A phenylalanine on one of the target's helices marked the site, with leucines and methionines nearby and charged residues further along. The target was an Hpt domain-containing protein from Pseudarthrobacter, possibly just one domain of it, and the binder was an antibody Fv.

Target sequence: MIDGVNPQVIQDLGRELNSPHAALRFLTDFLAMLPQRFTRIQSAVAAQDSEDAMDAVLSLKITAAMTGASETEAGCLALQASIKNEDFAVAQIQTRQLGDIVARLNQAAQPFSRAQGSFGPCAERR

Starting design: VH: EVQLVESGGGLVQPGGSLRLSCAASGFTISKRSIHWVRQAPGKGLEWVGAIYPEEGRINYADSVKGRFTISADTSKNTAYLQMNSLRAEDTAVYYCARGFDLLTFGYLHYWGQGTLVTVSS VL: DIQMTQSPSSLSASVGDRVTITCRASQVRINILAWYQQKPGKAPKLLIYAANNLRSGVPSRFSGSGSGTDFTLTISSLQPEDFATYYCQQPIFYVLTFGQGTKVEIK

Co-folded model of the target and the binder:
């Protein structure tokens, strides 16, 4: 159980895929990529690069929705609206708020990540 | 300006080997996913595989698994497709393309011009 | 494995017509789909990402819609330069899958 992830969403994904293992792998990869995806959002918003910022935010929003990370998804939705309006002053504030959400999710995920083992830089699909 | 340039295509006999290169400029490949997509003459697009250098992950389509190897040399900003045990059905134009570095989602924003590989006796 | 089926495989239309191309995924309710345009002898170009987001520089006559397993690309007023083959693509779980393509011919 990871605080900030709705387990029913992962269970539903496993049924849709006819593979609980594939759904668990997707969740594991989502959690492992959180820091990189957030850093990309932060950099793109700071650069006021609307196209890159929108792509970065959608990447996190959609994967958060598929894993049941609804607070992360909601933070991305708010940020998406500000980027669409090119309101980068608001977007920078919302990026900091999203950073707090992501940090809490990363902390809550620590027990799960240790149980699944560490992802190395050269991990191969199994 | 983001640019991808494929090279190394040519004529090869069945059972042979060939290495394709994808030279990137305008971005650092270590931070992005690089994909190989092929298109047989008159046919549709077929994803071949991808490398995610920062994550250290490589994925292949089932049709090429065990025969093709994707690698990257970040010091040369170049990705490679090593093709072994080539078959006639591997005849295609091979494109490299850049995604947004996602393990689970890849929108192929930038494409090279393609390089032709012909597998024939 | 997720399979993508496009319909129709080809069509002919006049300049100014509304053209609709559909893409159906074989399984998995996914709200992520991309559309590409490819002209003969050229590399594909990304038109639409995440089902309904138009890439910068793509004419507004192109739009995408759909969710779950059913997705649509619409060209609201077909232009002569829209003669091309269109592909849907679904990126999920470390693999990418393309539809078989839809060839659009303009009289």
């Amino acid at each position: 159980m990871i605080d900030g992830v709705n387990p029913q969403v992962i269970q539903d994904l496993g049924r849709e895929l006819n593979s609980p293992h594939a759904a668990l792998r997707f969740l594991t990869d989502f959690l492992a990529m959180l820091p990189q995806r957030f850093t990309r959002i932060q950099s793109a918003v700071a650069a006021q690069d609307s196209e890159d910022a929108m792509d970065a935010v959608l990447s996190l929003k959609i994967t958060a929705a598929m894993t049941g990370a609804s607070e992360t998804e909601a933070g991305c939705l708010a940020l998406q609206a500000s980027i669409k309006n090119e309101d980068f002053a608001v977007a920078q504030i919302q990026t900091r708020q999203l950073g707090d959400i992501v940090a809490r999710l990363n902390q809550a995920a620590q027990p799960f990540s240790r149980a699944q083992g560490s992802f190395g830089p050269c991990a191969e699909r199994r | 300006e983001v640019q991808l340039v494929e090279s190394g295509g040519g004529l090869v006999q069945p059972g042979g080997s060939l290495r394709l290169s994808c030279a990137a400029s305008g971005f650092t490949i270590s931070k992005r996913s690089i994909h190989w997509v092929r298109q047989a003459p008159g046919k549709g697009l077929e994803w071949v595989g991808a490398i995610y250098p920062e994550e250290g992950r490589i994925n292949y389509a089932d049709s090429v698994k065990g025969r093709f190897t994707i690698s990257a040399d970040t010091s040369k900003n170049t990705a490679y497709l090593q093709m072994n045990s080539l078959r006639a059905e591997d005849t295609a134009v091979y494109y490299c393309a850049r995604g947004f570095d996602l393990l689970t989602f890849g929108y192929l924003h930038y494409w090279g011009q393609g390089t032709l590989v012909t597998v024939s006796s | 494995d997720i399979q993508m089926t496009q319909s129709p495989s080809s069509l002919s239309a006049s300049v100014g017509d509304r053209v609709t191309i559909t893409c159906r995924a074989s399984q998995v309710r996914i709200n992520i789909l991309a559309w590409y345009q490819q002209k003969p002898g050229k590399a594909p170009k990304l038109l639409i990402y995440a089902a309904n987001n138009l890439r910068s520089g793509v004419p507004s006559r192109f739009s995408g819609s759909g969710s779950g397993t059913d997705f649509t690309l619409t060209i609201s007023s077909l232009q002569p330069e829209d003669f091309a083959t269109y592909y849907c693509q679904q990126p999920i779980f470390y693999v990418l899958t393309f539809g078989q393509g839809t060839k659009v011919e303009i009289k």

All structures and binding effects here came from prediction, not laboratory measurement. Numbering is sequential along each chain.

## Heavy-chain Arg57 to Leu

Mutating heavy-chain Arg57 to Leu, in CDR-H2, was predicted to compromise binding relative to the starting design. Arginine had formed a salt bridge with target Asp29 while lying near the like-charged target Arg25. Leucine found no lasting partner, but contacts also changed elsewhere, leaving the cause uncertain.

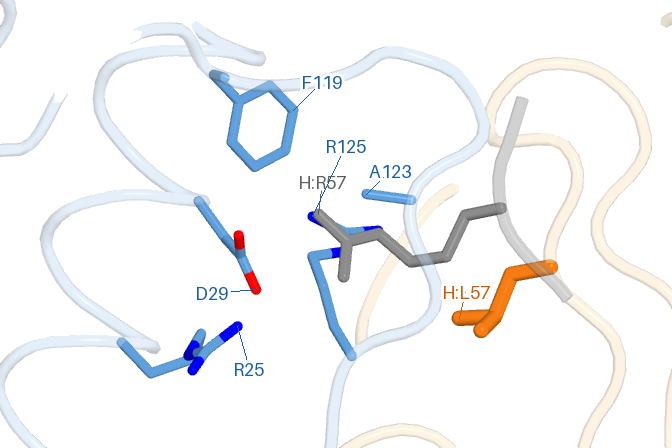
Heavy-chain Arg57 to Leu near target Arg25 and Asp29, with the old side chain gray, the new one orange and target residues blue. The close-ups each come from a single predicted structure, whose polar contacts are dashed; the description keeps to bonds found in a majority of the models.

## Light-chain Tyr94 to Phe

With light-chain Tyr94 to Phe, in CDR-L3, the modelled binder held the target less firmly. Tyrosine had rested against target Arg25 and Asp29 and hydrogen-bonded to the latter. Phenylalanine only grazed that aspartate, suggesting that the hydroxyl mattered.

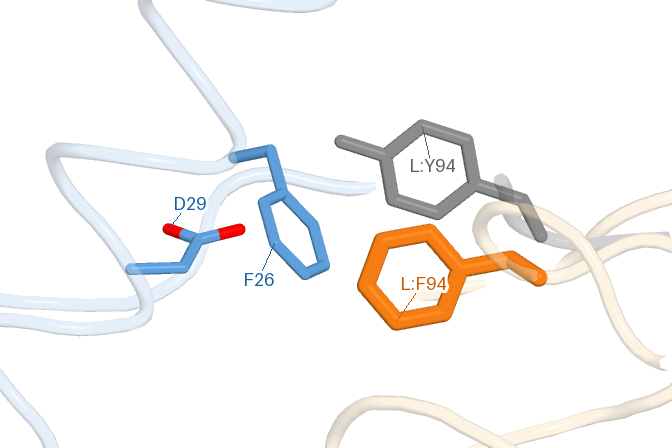
Light-chain Tyr94 to Phe beside target Phe26 and Asp29.

## Light-chain Phe93 to Arg

The light-chain Phe93 to Arg mutant, in CDR-L3, was classed as reducing predicted affinity. The ring had nestled against target Leu13, Leu17 and Phe26, a hydrophobic patch probably unsuited to a charge. The mutant's pose was too uncertain for its contacts to be interpreted.

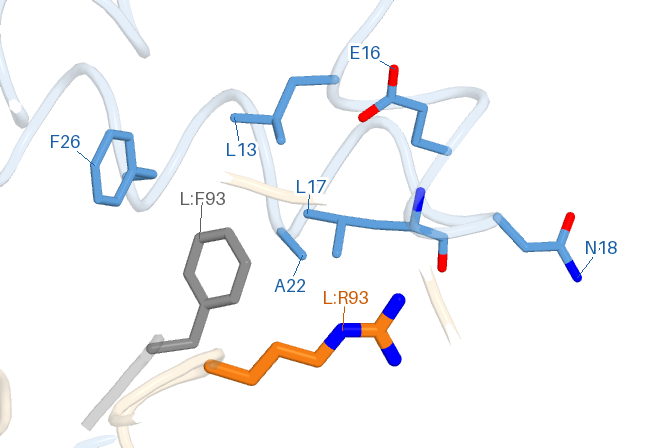
Light-chain Phe93 to Arg, overlaid on the earlier pose, near target Leu13, Leu17 and Phe26.

## Heavy-chain Glu54 to Leu

Predicted affinity with heavy-chain Glu54 to Leu, in CDR-H2, showed no real departure from the starting design. A hydrogen bond to target Gln36 gave way to faint contact with target Met33 and Gln36. The bond seemed dispensable, and the starting design was retained.

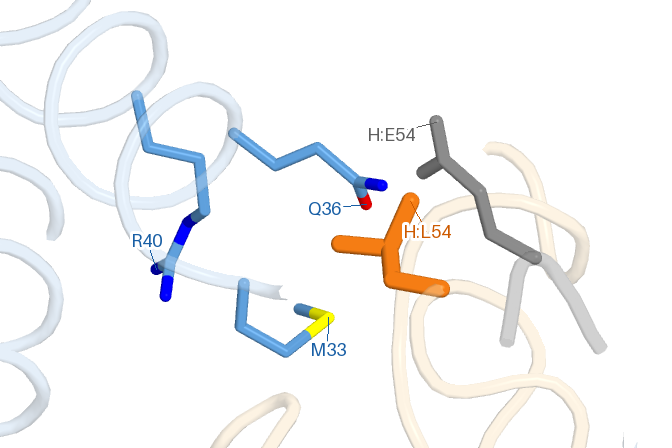
Heavy-chain Glu54 to Leu near target Met33 and Gln36.

## Heavy-chain Phe105 to Tyr and Tyr107 to Arg

Modelling placed heavy-chain Phe105 to Tyr with Tyr107 to Arg, both in CDR-H3, above the starting design. Either ring at 105 lay against target Ile62. At 107, a tyrosine that had merely brushed target Ile62 became an arginine salt-bridged to target Asp55. Charge pairing plausibly helped, though the mutations were not tested separately. This became the best design so far.

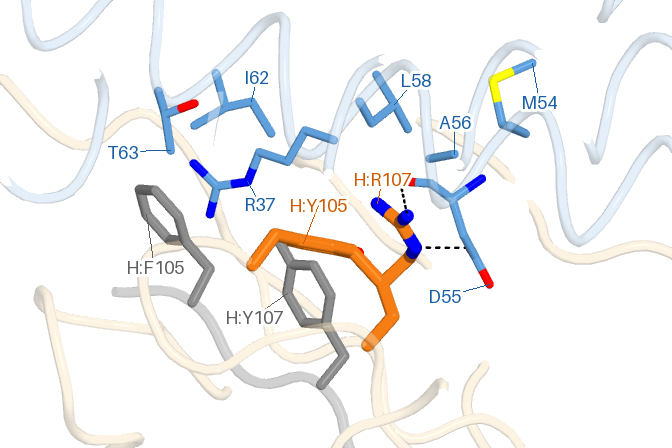
Heavy-chain Phe105 to Tyr and Tyr107 to Arg near target Asp55, Leu58 and Ile62.

## Heavy-chain Arg32 to Tyr

Carrying heavy-chain Arg32 to Tyr, in CDR-H1, the binder improved in predicted binding over the best design so far. Arginine had been salt-bridged to target Asp52, whereas tyrosine both hydrogen-bonded to it and packed against it. A neutral donor may have better suited a spot close to target Arg40. The mutation was kept, although some CDR-H3 packing was lost.

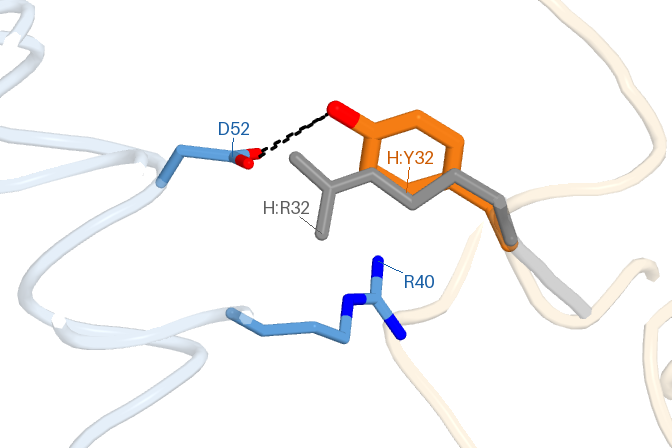
Heavy-chain Arg32 to Tyr beside target Arg40 and Asp52.

## Heavy-chain Phe100 to Thr

Heavy-chain Phe100 to Thr, in CDR-H3, appeared to compromise predicted binding severely. Phenylalanine had packed against target Arg40, Asp55, Ala56 and Ser59, with its backbone hydrogen-bonded to that arginine. Threonine scarcely reached target Arg40 and Asp55, and CDR-H1 and CDR-H2 lost contacts too. The ring's fit probably steadied this whole region.

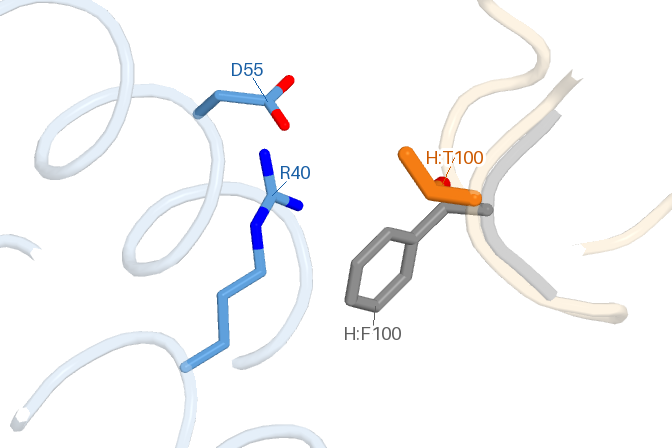
Heavy-chain Phe100 to Thr near target Arg40 and Asp55.

## Heavy-chain His109 to Lys

With heavy-chain His109 to Lys, in CDR-H3, the modelled binder held the target about as firmly. Histidine's hydrogen bond to target Glu51 was replaced by salt bridges to target Glu51 and Asp55. The cost of stripping water from the charge may have offset these, and histidine stayed.

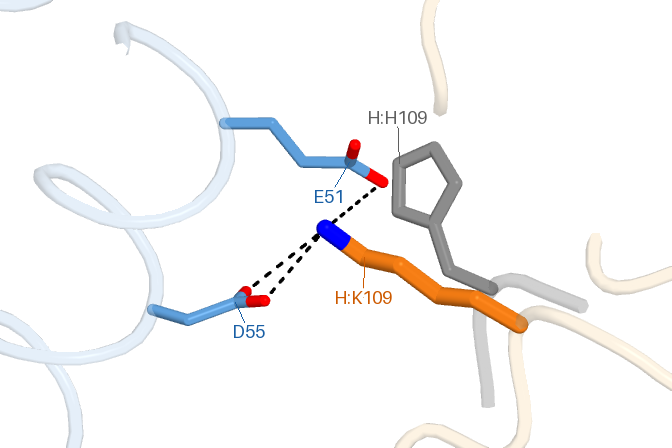
Heavy-chain His109 to Lys near target Glu51 and Asp55.

## Heavy-chain Arg107 to His

The heavy-chain Arg107 to His mutant was classed as strongly reducing predicted affinity. Shorter and mostly uncharged, histidine lost the salt bridge to target Asp55 and made no stable contact. The pose shifted, breaking hydrogen bonds to target Gln36 and Arg40. Arginine's reach and charge both seemed important here.

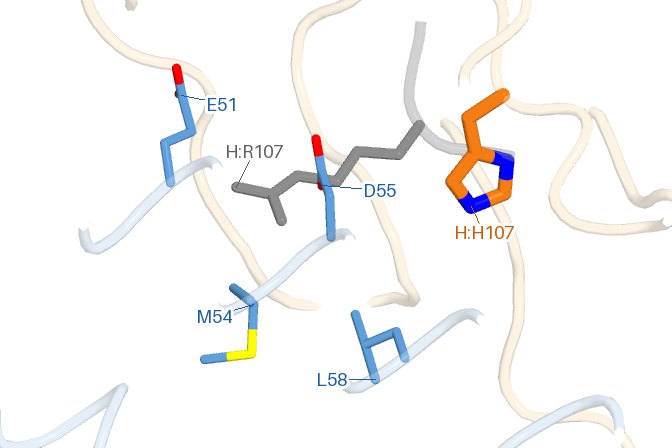
Heavy-chain Arg107 to His near target Glu51, Met54, Asp55 and Leu58.

## Light-chain Tyr94 to Phe, in a new background

Predicted affinity with light-chain Tyr94 to Phe declined from the best design so far. The hydrogen bond to target Asp29 disappeared, leaving only glancing contact with target Arg25 and Asp29. This again pointed to the hydroxyl.

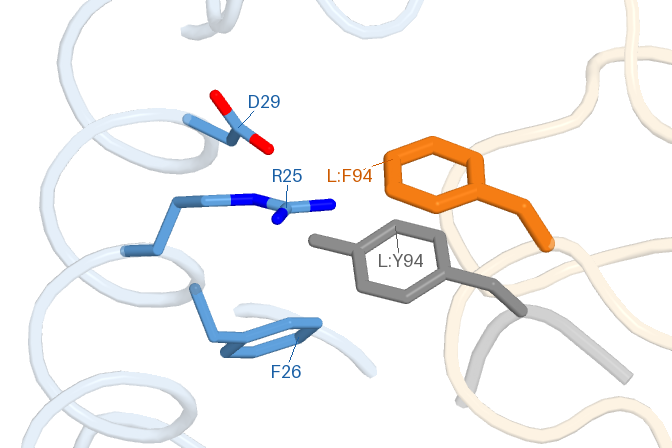
Light-chain Tyr94 to Phe near target Arg25, Phe26 and Asp29.

## Heavy-chain Phe100 to Trp and light-chain Tyr49 to Trp

Modelling placed heavy-chain Phe100 to Trp with light-chain Tyr49 to Trp far below the best design so far. At heavy-chain 100, only packing against target Arg40 survived. Light-chain Trp49, in the framework, kept target Met54 and Leu58 and added Asp55. The pose moved and heavy-chain Tyr32 left target Asp52. Extra bulk may have displaced the binder, but neither mutation could be blamed alone.

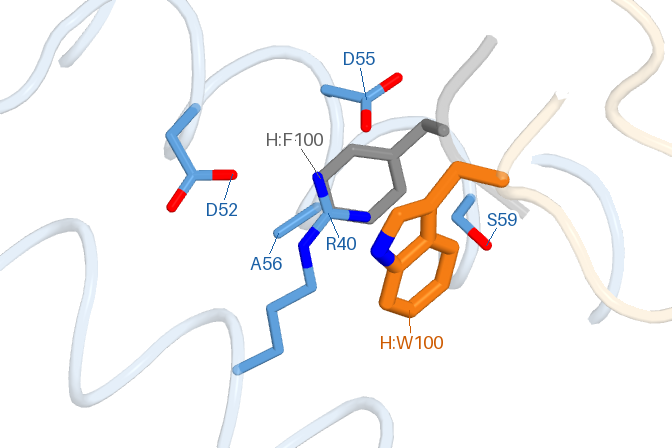
Heavy-chain Phe100 to Trp near target Arg40, Asp55, Ala56 and Ser59.

## Heavy-chain Leu103 to Trp

Carrying heavy-chain Leu103 to Trp, in CDR-H3, the binder was essentially unchanged in predicted binding. Leucine had touched target Phe26 and Thr63, while tryptophan spread across target Asp29, Phe30, Met33, Arg37 and Thr63. Broader contact brought no net benefit, so leucine remained.

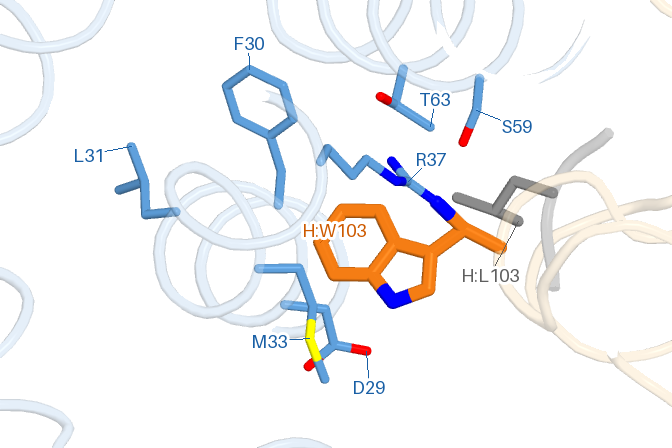
Heavy-chain Leu103 to Trp near target Asp29, Phe30, Met33, Arg37 and Thr63.

## Heavy-chain Glu55 to Ala and Arg57 to Glu

Heavy-chain Glu55 to Ala with Arg57 to Glu, both in CDR-H2, appeared neutral in the predictions. Both positions largely let go of target Met33, and the salt bridge to target Asp29 vanished. That bridge was apparently not essential in this combination, though the contacts did not explain why leucine at 57 had fared worse. Neither mutation was kept.

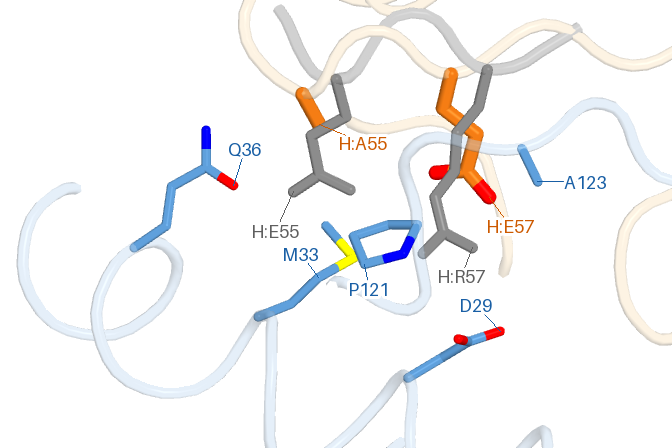
Heavy-chain Glu55 to Ala and Arg57 to Glu near target Asp29, Met33 and Gln36.

## Heavy-chain Tyr110 to Lys

With heavy-chain Tyr110 to Lys, in CDR-H3, the modelled binder held the target far less firmly. Tyrosine had packed against target Glu51 and hydrogen-bonded to it. Despite its complementary charge, lysine settled on no partner, and heavy-chain Tyr32 lost target Asp52. A rigid ring probably positioned its donor better than a flexible chain could.

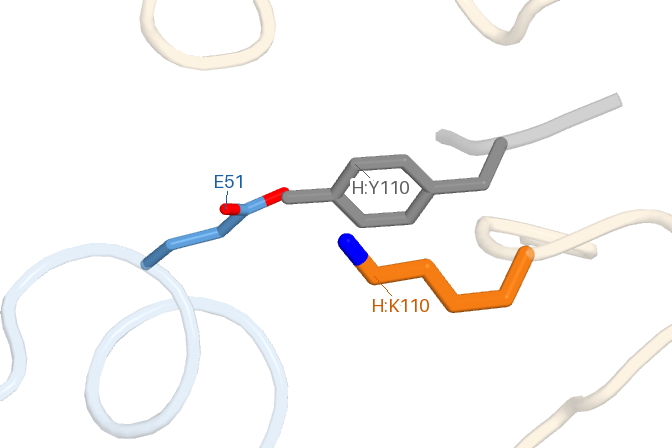
Heavy-chain Tyr110 to Lys beside target Glu51.

## Light-chain Phe93 to Arg, in a new background

The light-chain Phe93 to Arg mutant was classed as sharply reducing predicted affinity against the best design so far. Packing against target Leu13, Leu17 and Met66 was exchanged for a hydrogen bond to the target Leu17 backbone, which likely could not replace the buried nonpolar surface.

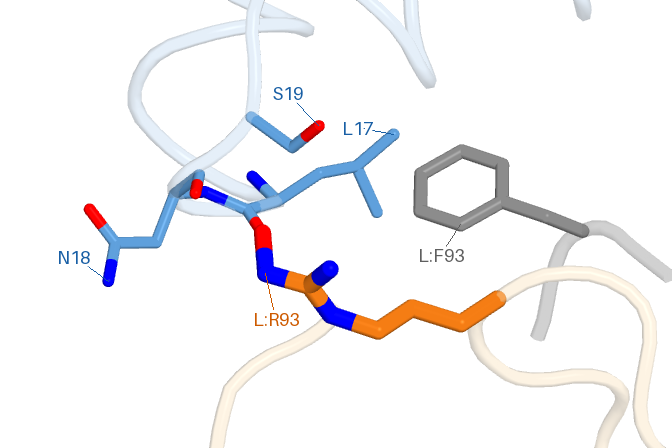
Light-chain Phe93 to Arg near target Leu17, Asn18 and Ser19.

## Light-chain Arg29 to Tyr and Tyr94 to Ala

Predicted affinity with light-chain Arg29 to Tyr and Tyr94 to Ala fell below the best design so far. Position 29, in CDR-L1, lost its salt bridge to target Glu16, and position 94 its hydrogen bond to target Asp29. Both replacements made only slight contact, and either loss could have been responsible.

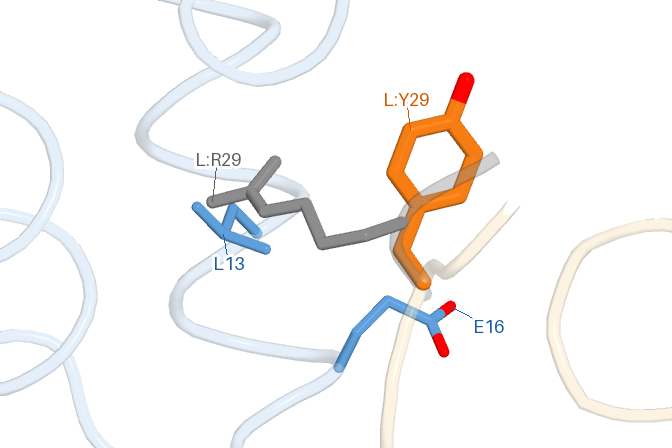
Light-chain Arg29 to Tyr near target Leu13 and Glu16.

## Heavy-chain Leu102 to Gly

Modelling placed heavy-chain Leu102 to Gly, in CDR-H3, above the best design so far. Leucine had no persistent contact in that design, whereas glycine's backbone hydrogen-bonded to target Arg37. The pose shifted, bringing heavy-chain Thr104 onto target Phe26 and Met66 while giving up some hydrogen bonds to target Gln36 and Arg40. Removing an idle side chain perhaps let the loop settle closer. The mutation was kept.

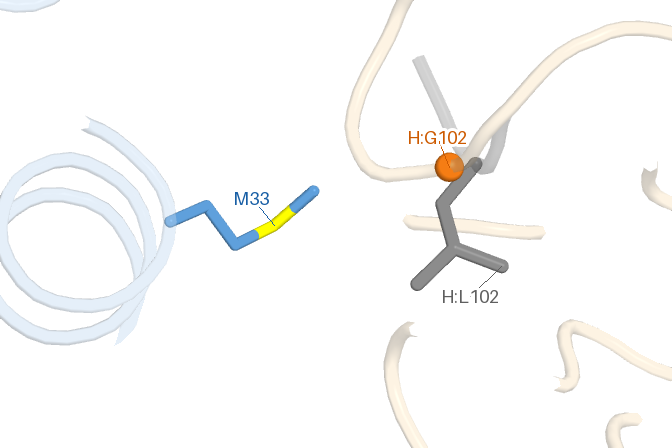
Heavy-chain Leu102 to Gly near target Met33.

## The resulting design

Final design: VH: EVQLVESGGGLVQPGGSLRLSCAASGFTISKYSIHWVRQAPGKGLEWVGAIYPEEGRINYADSVKGRFTISADTSKNTAYLQMNSLRAEDTAVYYCARGFDGLTYGRLHYWGQGTLVTVSS VL: DIQMTQSPSSLSASVGDRVTITCRASQVRINILAWYQQKPGKAPKLLIYAANNLRSGVPSRFSGSGSGTDFTLTISSLQPEDFATYYCQQPIFYVLTFGQGTKVEIK

The overall best carried heavy-chain Arg32 to Tyr, Leu102 to Gly, Phe105 to Tyr and Tyr107 to Arg. Its predicted binding was far better than the starting design's, and its interface was modelled with confidence.

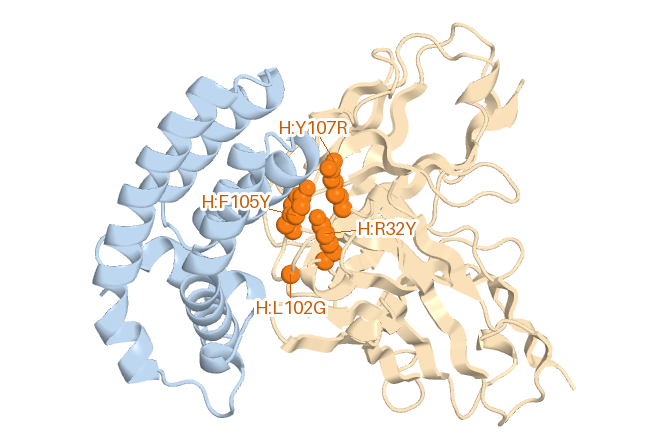
The final complex, with the target pale blue, the binder pale orange and side chains that differ from the start as orange spheres.

## What the predictions favored

Along the target's acidic stretch, the predictions favored heavy-chain Arg107 pairing with target Asp55, and heavy-chain Tyr32 and Tyr110 donating hydrogen bonds to target Asp52 and Glu51. They also favored a phenylalanine-sized ring at heavy-chain 100, against target Arg40 and Ala56, and glycine at heavy-chain 102, beside target Arg37. On the light chain, they preferred a hydrophobic ring at 93, against target Leu17 and Phe26, and tyrosine at 94, although its bond to target Asp29 was not among the final contacts.

The predictions argued against a charge at light-chain 93, losing the hydroxyl at light-chain 94, shrinking heavy-chain 100 or 107, and placing tryptophans at heavy-chain 100 and light-chain 49 together. Opposite charge alone was no guide near target Glu51, where lysine was predicted to be neutral at heavy-chain 109 and very costly at 110.